The target is an N-acetyltransferase domain-containing protein from Alphaproteobacteria.

Target sequence: MPGKYAEPDGKVLLAWDNDKIAGGVALRPLDEVGVCEMKRLFVREPWRGQSVGFRLTDQIIEVARGLGYIRMRLDTEKRLEAAINLYRKFGFSQIDRYYNNPLGDILYMEKELN

Starting minibinder: VELEVVSRSNLQEVLEKRMAKKFPKNAKEYIKQLRKVPKLSDKEFKKLLKEVKKTYPKDIVELIEFLKVYQMYIFLN

Computed backbone of the complex, before any changes:
């Protein structure tokens, strides 16, 4: 329900440890109105195991809500079990319509943002 | 660890400001290299990366790699 559009600029969330980049995640609009995509969540090796990925996911979801998105999608490699478990904790669930990747190794997931 | 929200269009400026604050004497040179990154092919980027890894501070190399990931692969592709 926004009566006006957010700019299709996209957002990047940066995780800083002082002046060093610890990780990041991006948010971009999809063609379907009110739907965004979370892309390229990563945490650099020295900061793994310190909940940085959880904090990035939590915050990018809140950014998406603040921009008026009602649904968030992502894709991930099926072998990345830790990432999939993280996304399920945030209420992402598998959707079927995007997993027909030529490689067959991609899981597509979606969350309602309310 | 501190989280910062940045618009896609401002990402490079934010990285340049952070780098210039930490390395004020070399800022001009490092900014020049960072501004090349969005214009480089993958082959050209690998060549740049090989050269800067020899002489640049690790922090600058990390910013160059980060900009490639987010400017080149996520928003421009």
């Amino acid at each position: 329900m926004p009566g006006k559009y957010a700019e299709p600029d996209g957002k990047v969330l940066l995780a800083w440890d002082n002046d060093k980049i610890a990780g990041g995640v991006a948010l971009r609009p999809l063609d379907e109105v009110g739907v965004c995509e979370m892309k390229r969540l990563f945490v650099r090796e020295p900061w793994r195991g310190q909940s940085v990925g959880f904090r990035l996911t939590d915050q990018i979801i809140e950014v998406a809500r603040g921009l008026g998105y009602i649904r968030m999608r992502l894709d991930t490699e099926k072998r990345l079990e830790a990432a999939i478990n993280l996304y399920r904790k945030f209420g992402f669930s598998q959707i079927d319509r995007y997993y027909n990747n030529p490689l067959g190794d991609i899981l597509y997931m979606e969350k309602e943002l309310n | 660890v501190e989280l910062e929200v940045v618009s896609r269009s401002n990402l490079q400026e934010v990285l340049e400001k952070r780098m210039a604050k930490k390395f004020p004497k070399n800022a001009k040179e490092y900014i020049k290299q960072l501004r090349k990154v969005p214009k480089l092919s993958d082959k050209e980027f690998k060549k740049l990366l090989k050269e800067v890894k020899k002489t640049y501070p690790k922090d600058i190399v990390e910013l160059i790699e980060f900009l490639k990931v987010y400017q080149m692969y996520i928003f421009l592709n």

Every structure and binding effect described here is a computer prediction, not a measurement.

What happens when the starting design, the first parent, takes L3T in its strand and R18F in its first helix? The pair is predicted to be harmful. Binder Leu3 rests against target Ala15, Arg55 and Gln59; the smaller threonine hydrogen-bonds to Gln59 but loses Arg55. Phenylalanine keeps binder Arg18's contact with target Trp16 but cannot supply its hydrogen bond to the target's Asn18 backbone. Either loss could matter.

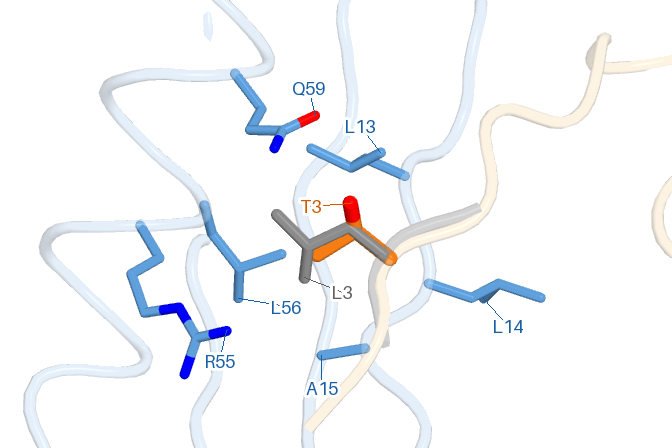
L3T near target Leu13, Ala15, Arg55 and Gln59, with the old side chain gray, the new one orange and target residues blue. Each close-up shows one of several predicted models, with close polar atoms joined by dashes; only those that persist from model to model count as bonds in the text.

How does R18F fare alongside F66W, in the fourth helix? This variant is also predicted to be harmful. Binder Phe66 lies against target Leu14, Ile21 and Phe42, while the larger tryptophan leaves Leu14 for Gly23 and Arg44. It may fit this hydrophobic patch less well, though R18F could explain the result.

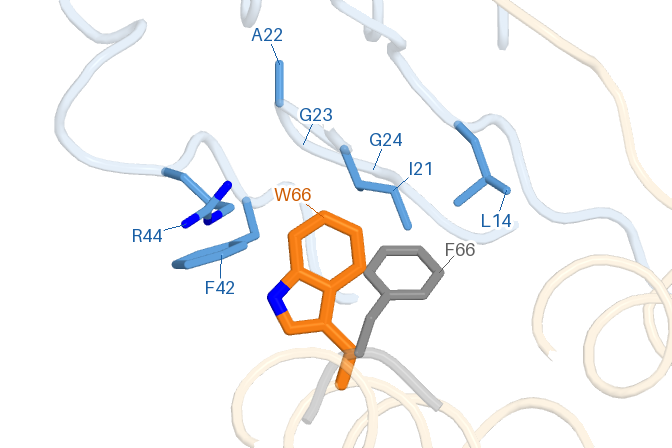
F66W with target Leu14, Ile21, Gly23, Phe42 and Arg44.

And if R18F is paired with V5K, in the strand? The predicted harm is large. Binder Val5 touches target Val63, and lysine adds Leu13, bringing a charge to a nonpolar surface. Since the other R18F variants suffer less, the lysine is the likely aggravating factor.

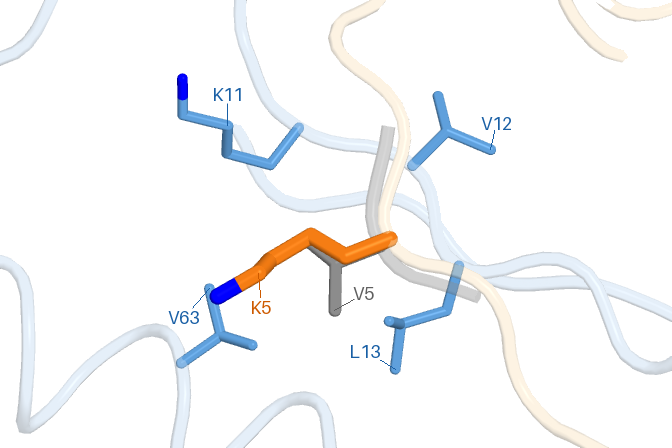
V5K beside target Leu13 and Val63.

What do V1Q, at the N-terminus, and E4V, in the strand, do together? They are predicted to be harmful. Gln1 trades valine's contact with target Ala15 for Trp16, Asp17 and Trp47, and hydrogen-bonds to Gln50 and Arg55. Val4 retains the backbone pairing with target Leu14 but lacks glutamate's hydrogen bond to Trp16, a loss that may outweigh those gains.

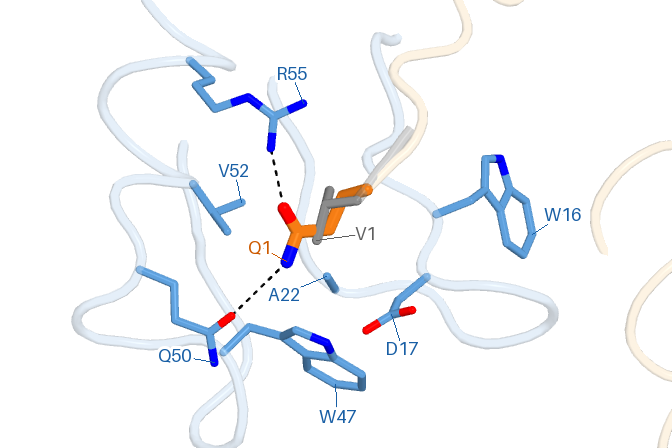
V1Q among target Trp16, Asp17, Trp47, Gln50 and Arg55.

What about L11V and E62Q, in the first and fourth helices? The combination is predicted to be harmless, with no gain, so the parent stays. The shorter Val11 keeps target Val12 and lets go of Leu14. Neutral Gln62 cannot form glutamate's salt bridge with target Arg44, but binder Glu65 takes one up, which may compensate.

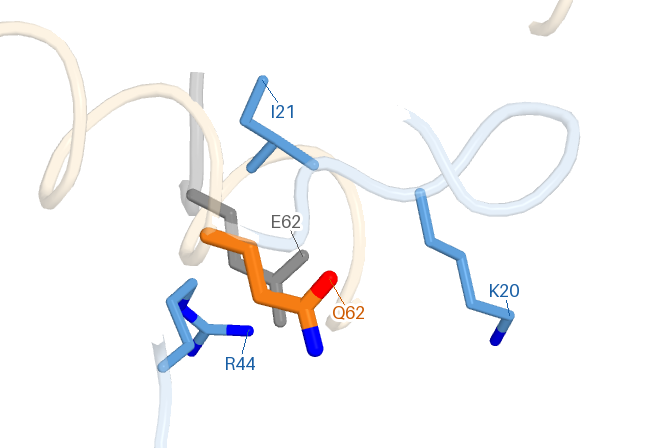
E62Q near target Lys20, Ile21 and Arg44.

How does the N-terminal end respond to V1Y and L3Y? Both together are predicted to be harmless, leaving things about level. Tyr1 moves off target Ala15 to Trp16, Asp17, Trp47 and Val52, and hydrogen-bonds to Gln50. Tyr3 keeps leucine's partners and adds target Leu56, so this region seems to have room for rings.

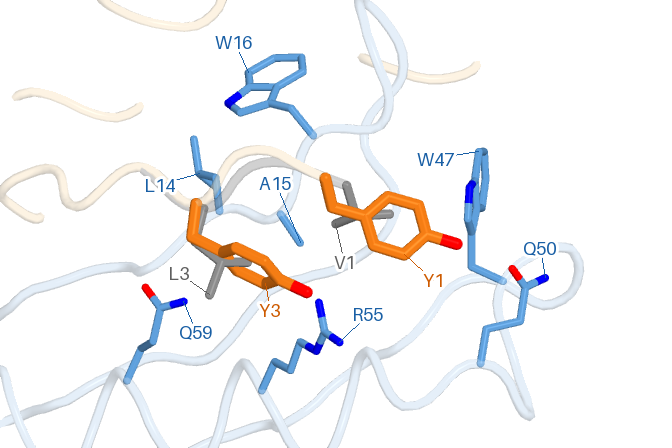
V1Y and L3Y with target Ala15, Trp16, Trp47, Gln50, Arg55 and Gln59.

What follows from E2D and L3D in the strand? These edits are predicted to be very harmful. Asp2 pairs with the backbone of target Trp16 just as glutamate does. Asp3, however, only grazes the surface that leucine covers. A short, charged side chain probably suits the area around target Ala15 and Leu56 poorly.

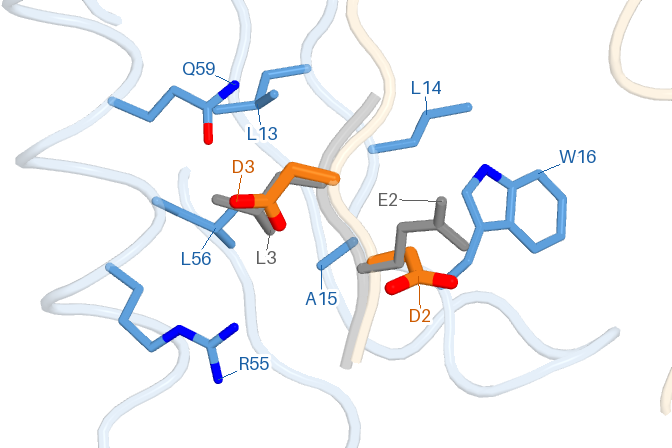
E2D and L3D near target Ala15, Trp16, Arg55, Leu56 and Gln59.

What is the effect of K22L in the first helix with F45H in the third? The pair is predicted to be helpful and becomes the new parent. Binder Lys22 sits near the like charge of target Lys20; leucine removes that presumed repulsion and still touches Asp19. The binder shifts, its Arg18 forming a salt bridge with target Asp19 and its Lys21 settling against the same residue, while its Asp59 loses a bridge to Lys20. Position 45 has no lasting target contact before or after, so K22L is the easier explanation, though it is not tested alone.

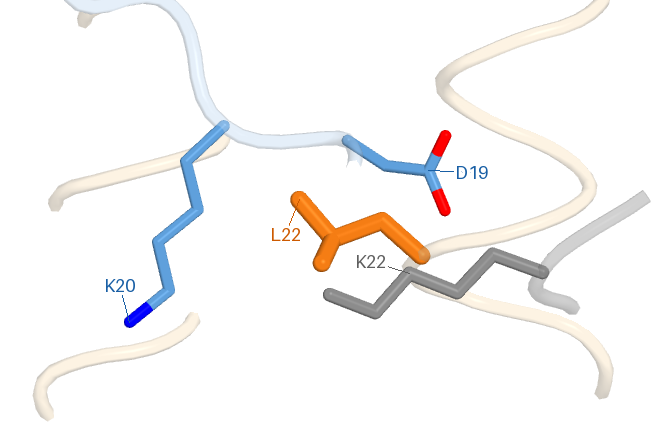
K22L beside target Asp19 and Lys20.

How does this parent take R18V and K21Y, both in the first helix? The prediction is that they are strongly harmful. Val18 still touches target Trp16 but has neither the salt bridge to Asp19 nor the hydrogen bond to Asn18. Tyr21 loses hold of Asp19, and the binder moves. This acidic target loop appears to want positive partners.

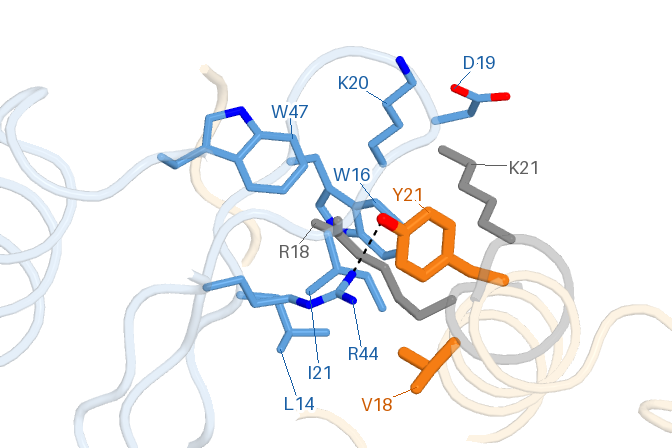
R18V and K21Y near target Trp16, Asp19 and Lys20, with the old binder laid onto the new pose.

What if K21E is combined with E62D, in the fourth helix? This too is predicted to be very harmful. Glu21 no longer stays against target Asp19, plausibly because like charges repel. The shorter Asp62 exchanges a salt bridge with target Arg44 for one with Lys20.

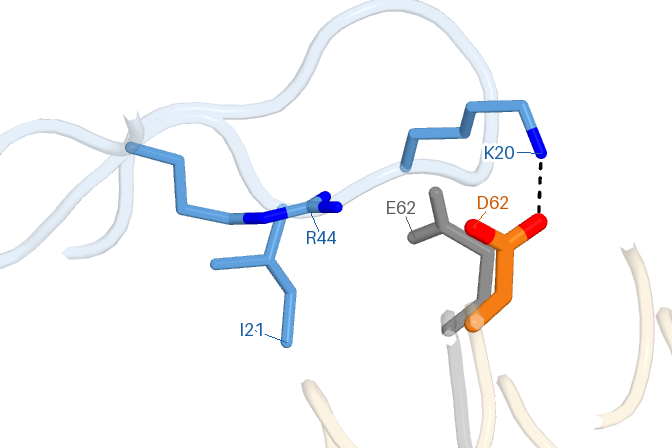
E62D with target Lys20, Ile21 and Arg44.

What does E62D do with L11V instead? Here the edits are predicted to be harmless, though no improvement. Val11 touches target Val12 as leucine does, and Asp62 gives up the Arg44 bridge and merely brushes Lys20. That this is tolerated points to K21E as the main problem in the previous variant.

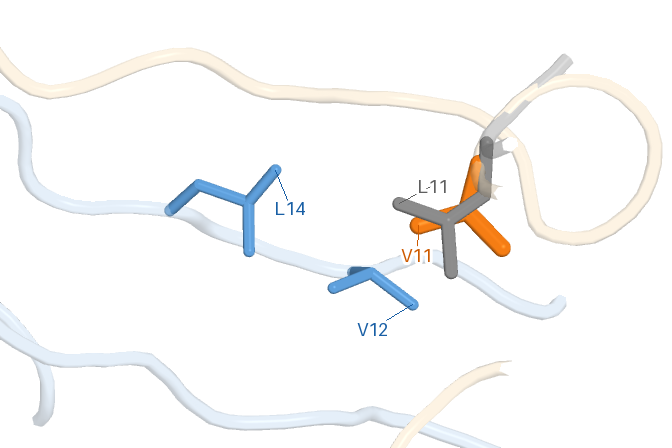
L11V near target Val12 and Leu14.

What comes of V5L in the strand and V61E in the fourth helix? Together they are predicted to be helpful, and both are carried into the next parent. Leucine reaches target Leu13 as well as Val63, as lysine did, but with a nonpolar side chain to match. Binder Val61 hardly meets target Arg44, whereas glutamate forms a salt bridge with it. Either edit could be responsible.

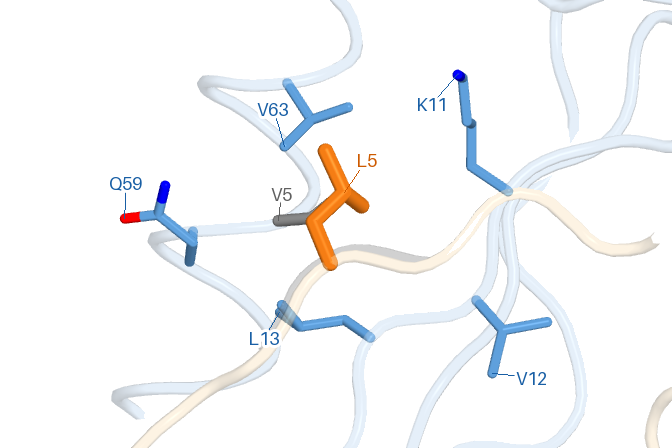
V5L with target Leu13, Gln59 and Val63.

How do R8K and E65A, in the first and fourth helices, affect the new parent? They are predicted to be harmless, with no real change. Lys8 loses arginine's contacts with target Asp9 but keeps the backbone bond to Gly10. Ala65 loses target Ile21 and the salt bridge to Arg44, and binder Glu61's bridge goes too. Binder Glu62 still pairs with Arg44, which may suffice.

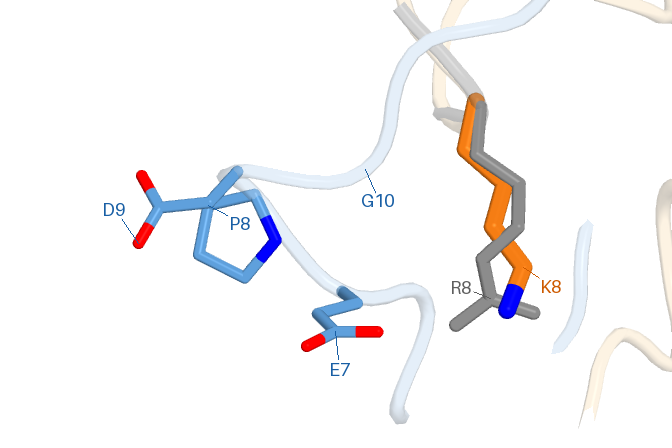
R8K near target Pro8, Asp9 and Gly10.

What about E61L with L76I, in the C-terminal loop? A harmless exchange is predicted, without benefit. Leu61 cannot form a salt bridge with target Arg44, while Ile76 adds target Lys39 and Arg40 to leucine's contact with Ala26. This hints that V5L drove the earlier gain, unless the isoleucine masks a loss.

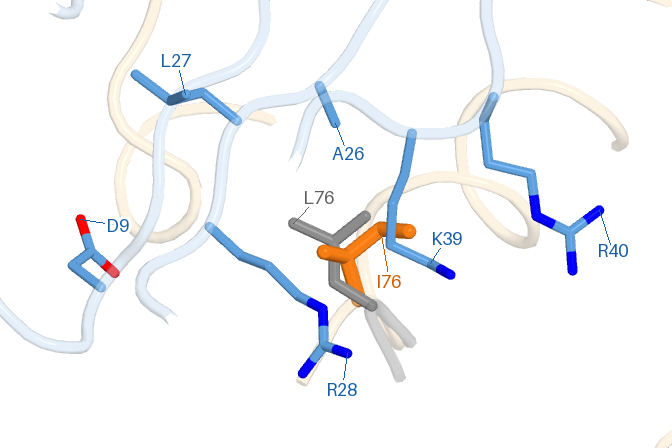
L76I among target Ala26, Lys39 and Arg40.

What do E2K in the strand and N77D at the C-terminus change? Very little: they are predicted to be harmless. Position 2 binds target Trp16 through its backbone, which presumably makes its charge unimportant. Asp77, like asparagine, only skims target Arg28 and Arg40.

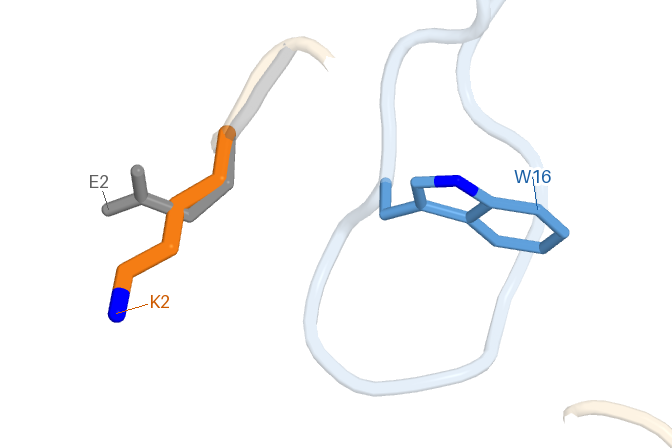
E2K beside target Trp16.

How does the parent respond to V6I in the strand and L22P in the first helix? The variant is predicted to be severely harmful. Ile6 keeps the backbone pairing with target Val12 and adds Leu14. Pro22 loses leucine's contacts with target Asp19 and Lys20, the binder shifts, and its Arg18 and Lys21 both leave Asp19. Proline lacks the amide hydrogen that helices rely on, making it the likelier cause.

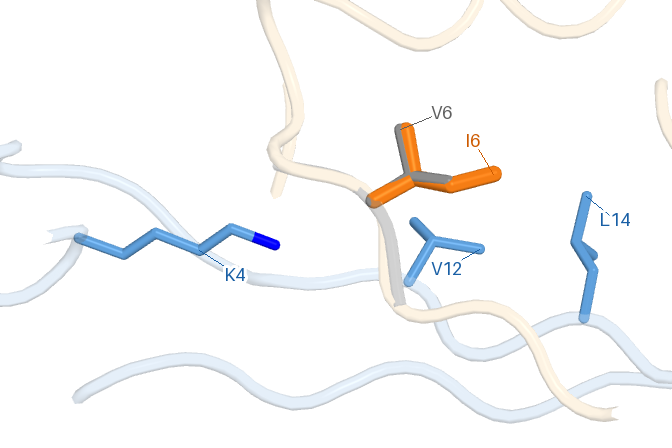
V6I with target Val12 and Leu14.

What results from R18K and E61D, in the first and fourth helices? The two are predicted to be harmless, about equal to the parent. Lys18 reproduces arginine's contact with target Trp16, hydrogen bond to Asn18 and salt bridge to Asp19, as the phenylalanine and valine tried here did not. The shorter Asp61 loses its bridge to target Arg44 at little apparent cost.

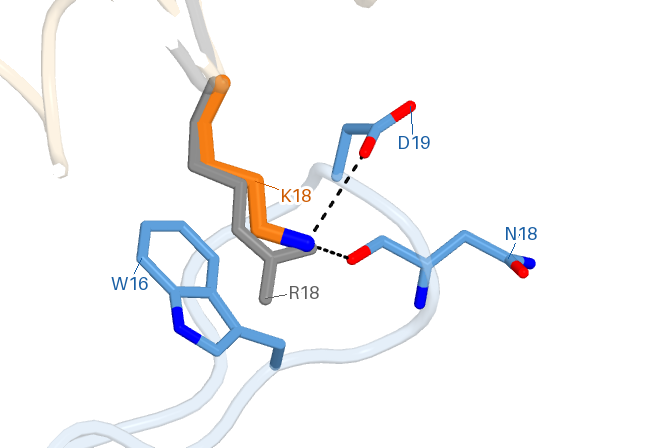
R18K with target Trp16, Asn18 and Asp19.

The best design carries V5L, K22L, F45H and V61E. It is predicted to be far better than the start, with a confidently modelled interface.

Final sequence: VELELVSRSNLQEVLEKRMAKLFPKNAKEYIKQLRKVPKLSDKEHKKLLKEVKKTYPKDIEELIEFLKVYQMYIFLN

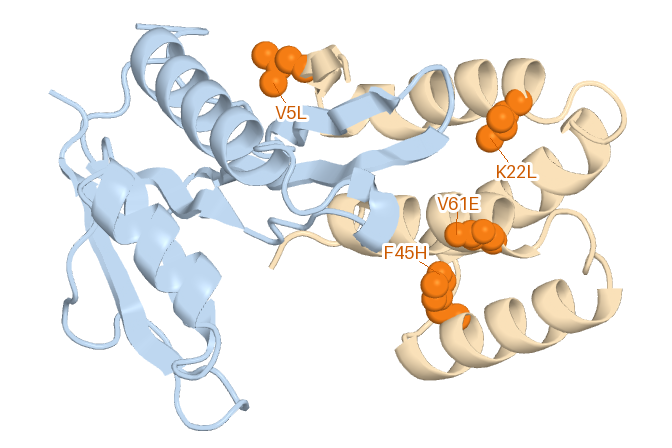
The final complex, with the target pale blue, the binder pale orange and side chains that differ from the start as orange spheres.

The predictions favor a binder strand whose positions 2, 4 and 6 pair with the backbone of target Trp16, Leu14 and Val12. Position 3 suits a large uncharged residue such as leucine or tyrosine, position 5 suits leucine, and Glu4 seems worth keeping for its bond to Trp16. Facing target Asp19, they favor arginine or lysine at binder position 18, lysine at 21 and leucine at 22.

The fourth helix presents Phe66, Val69, Met72 and Tyr73 to a surface that includes target Ile21, Arg40 and Phe42. Tyr73 hydrogen-bonds to the backbone of target Gly24, Val25 and Arg40, a role Tyr70 held at the start, although neither tyrosine was edited. Binder glutamates 61, 62 and 65 meet target Arg44, but no single one appears essential.

The predictions discourage aspartate at binder position 3, lysine at 5, nonpolar residues at 18, glutamate at 21 and proline at 22, and less clearly threonine at 3, tyrosine at 21 and tryptophan at 66. Because edits always came in pairs, each of these preferences is an inference.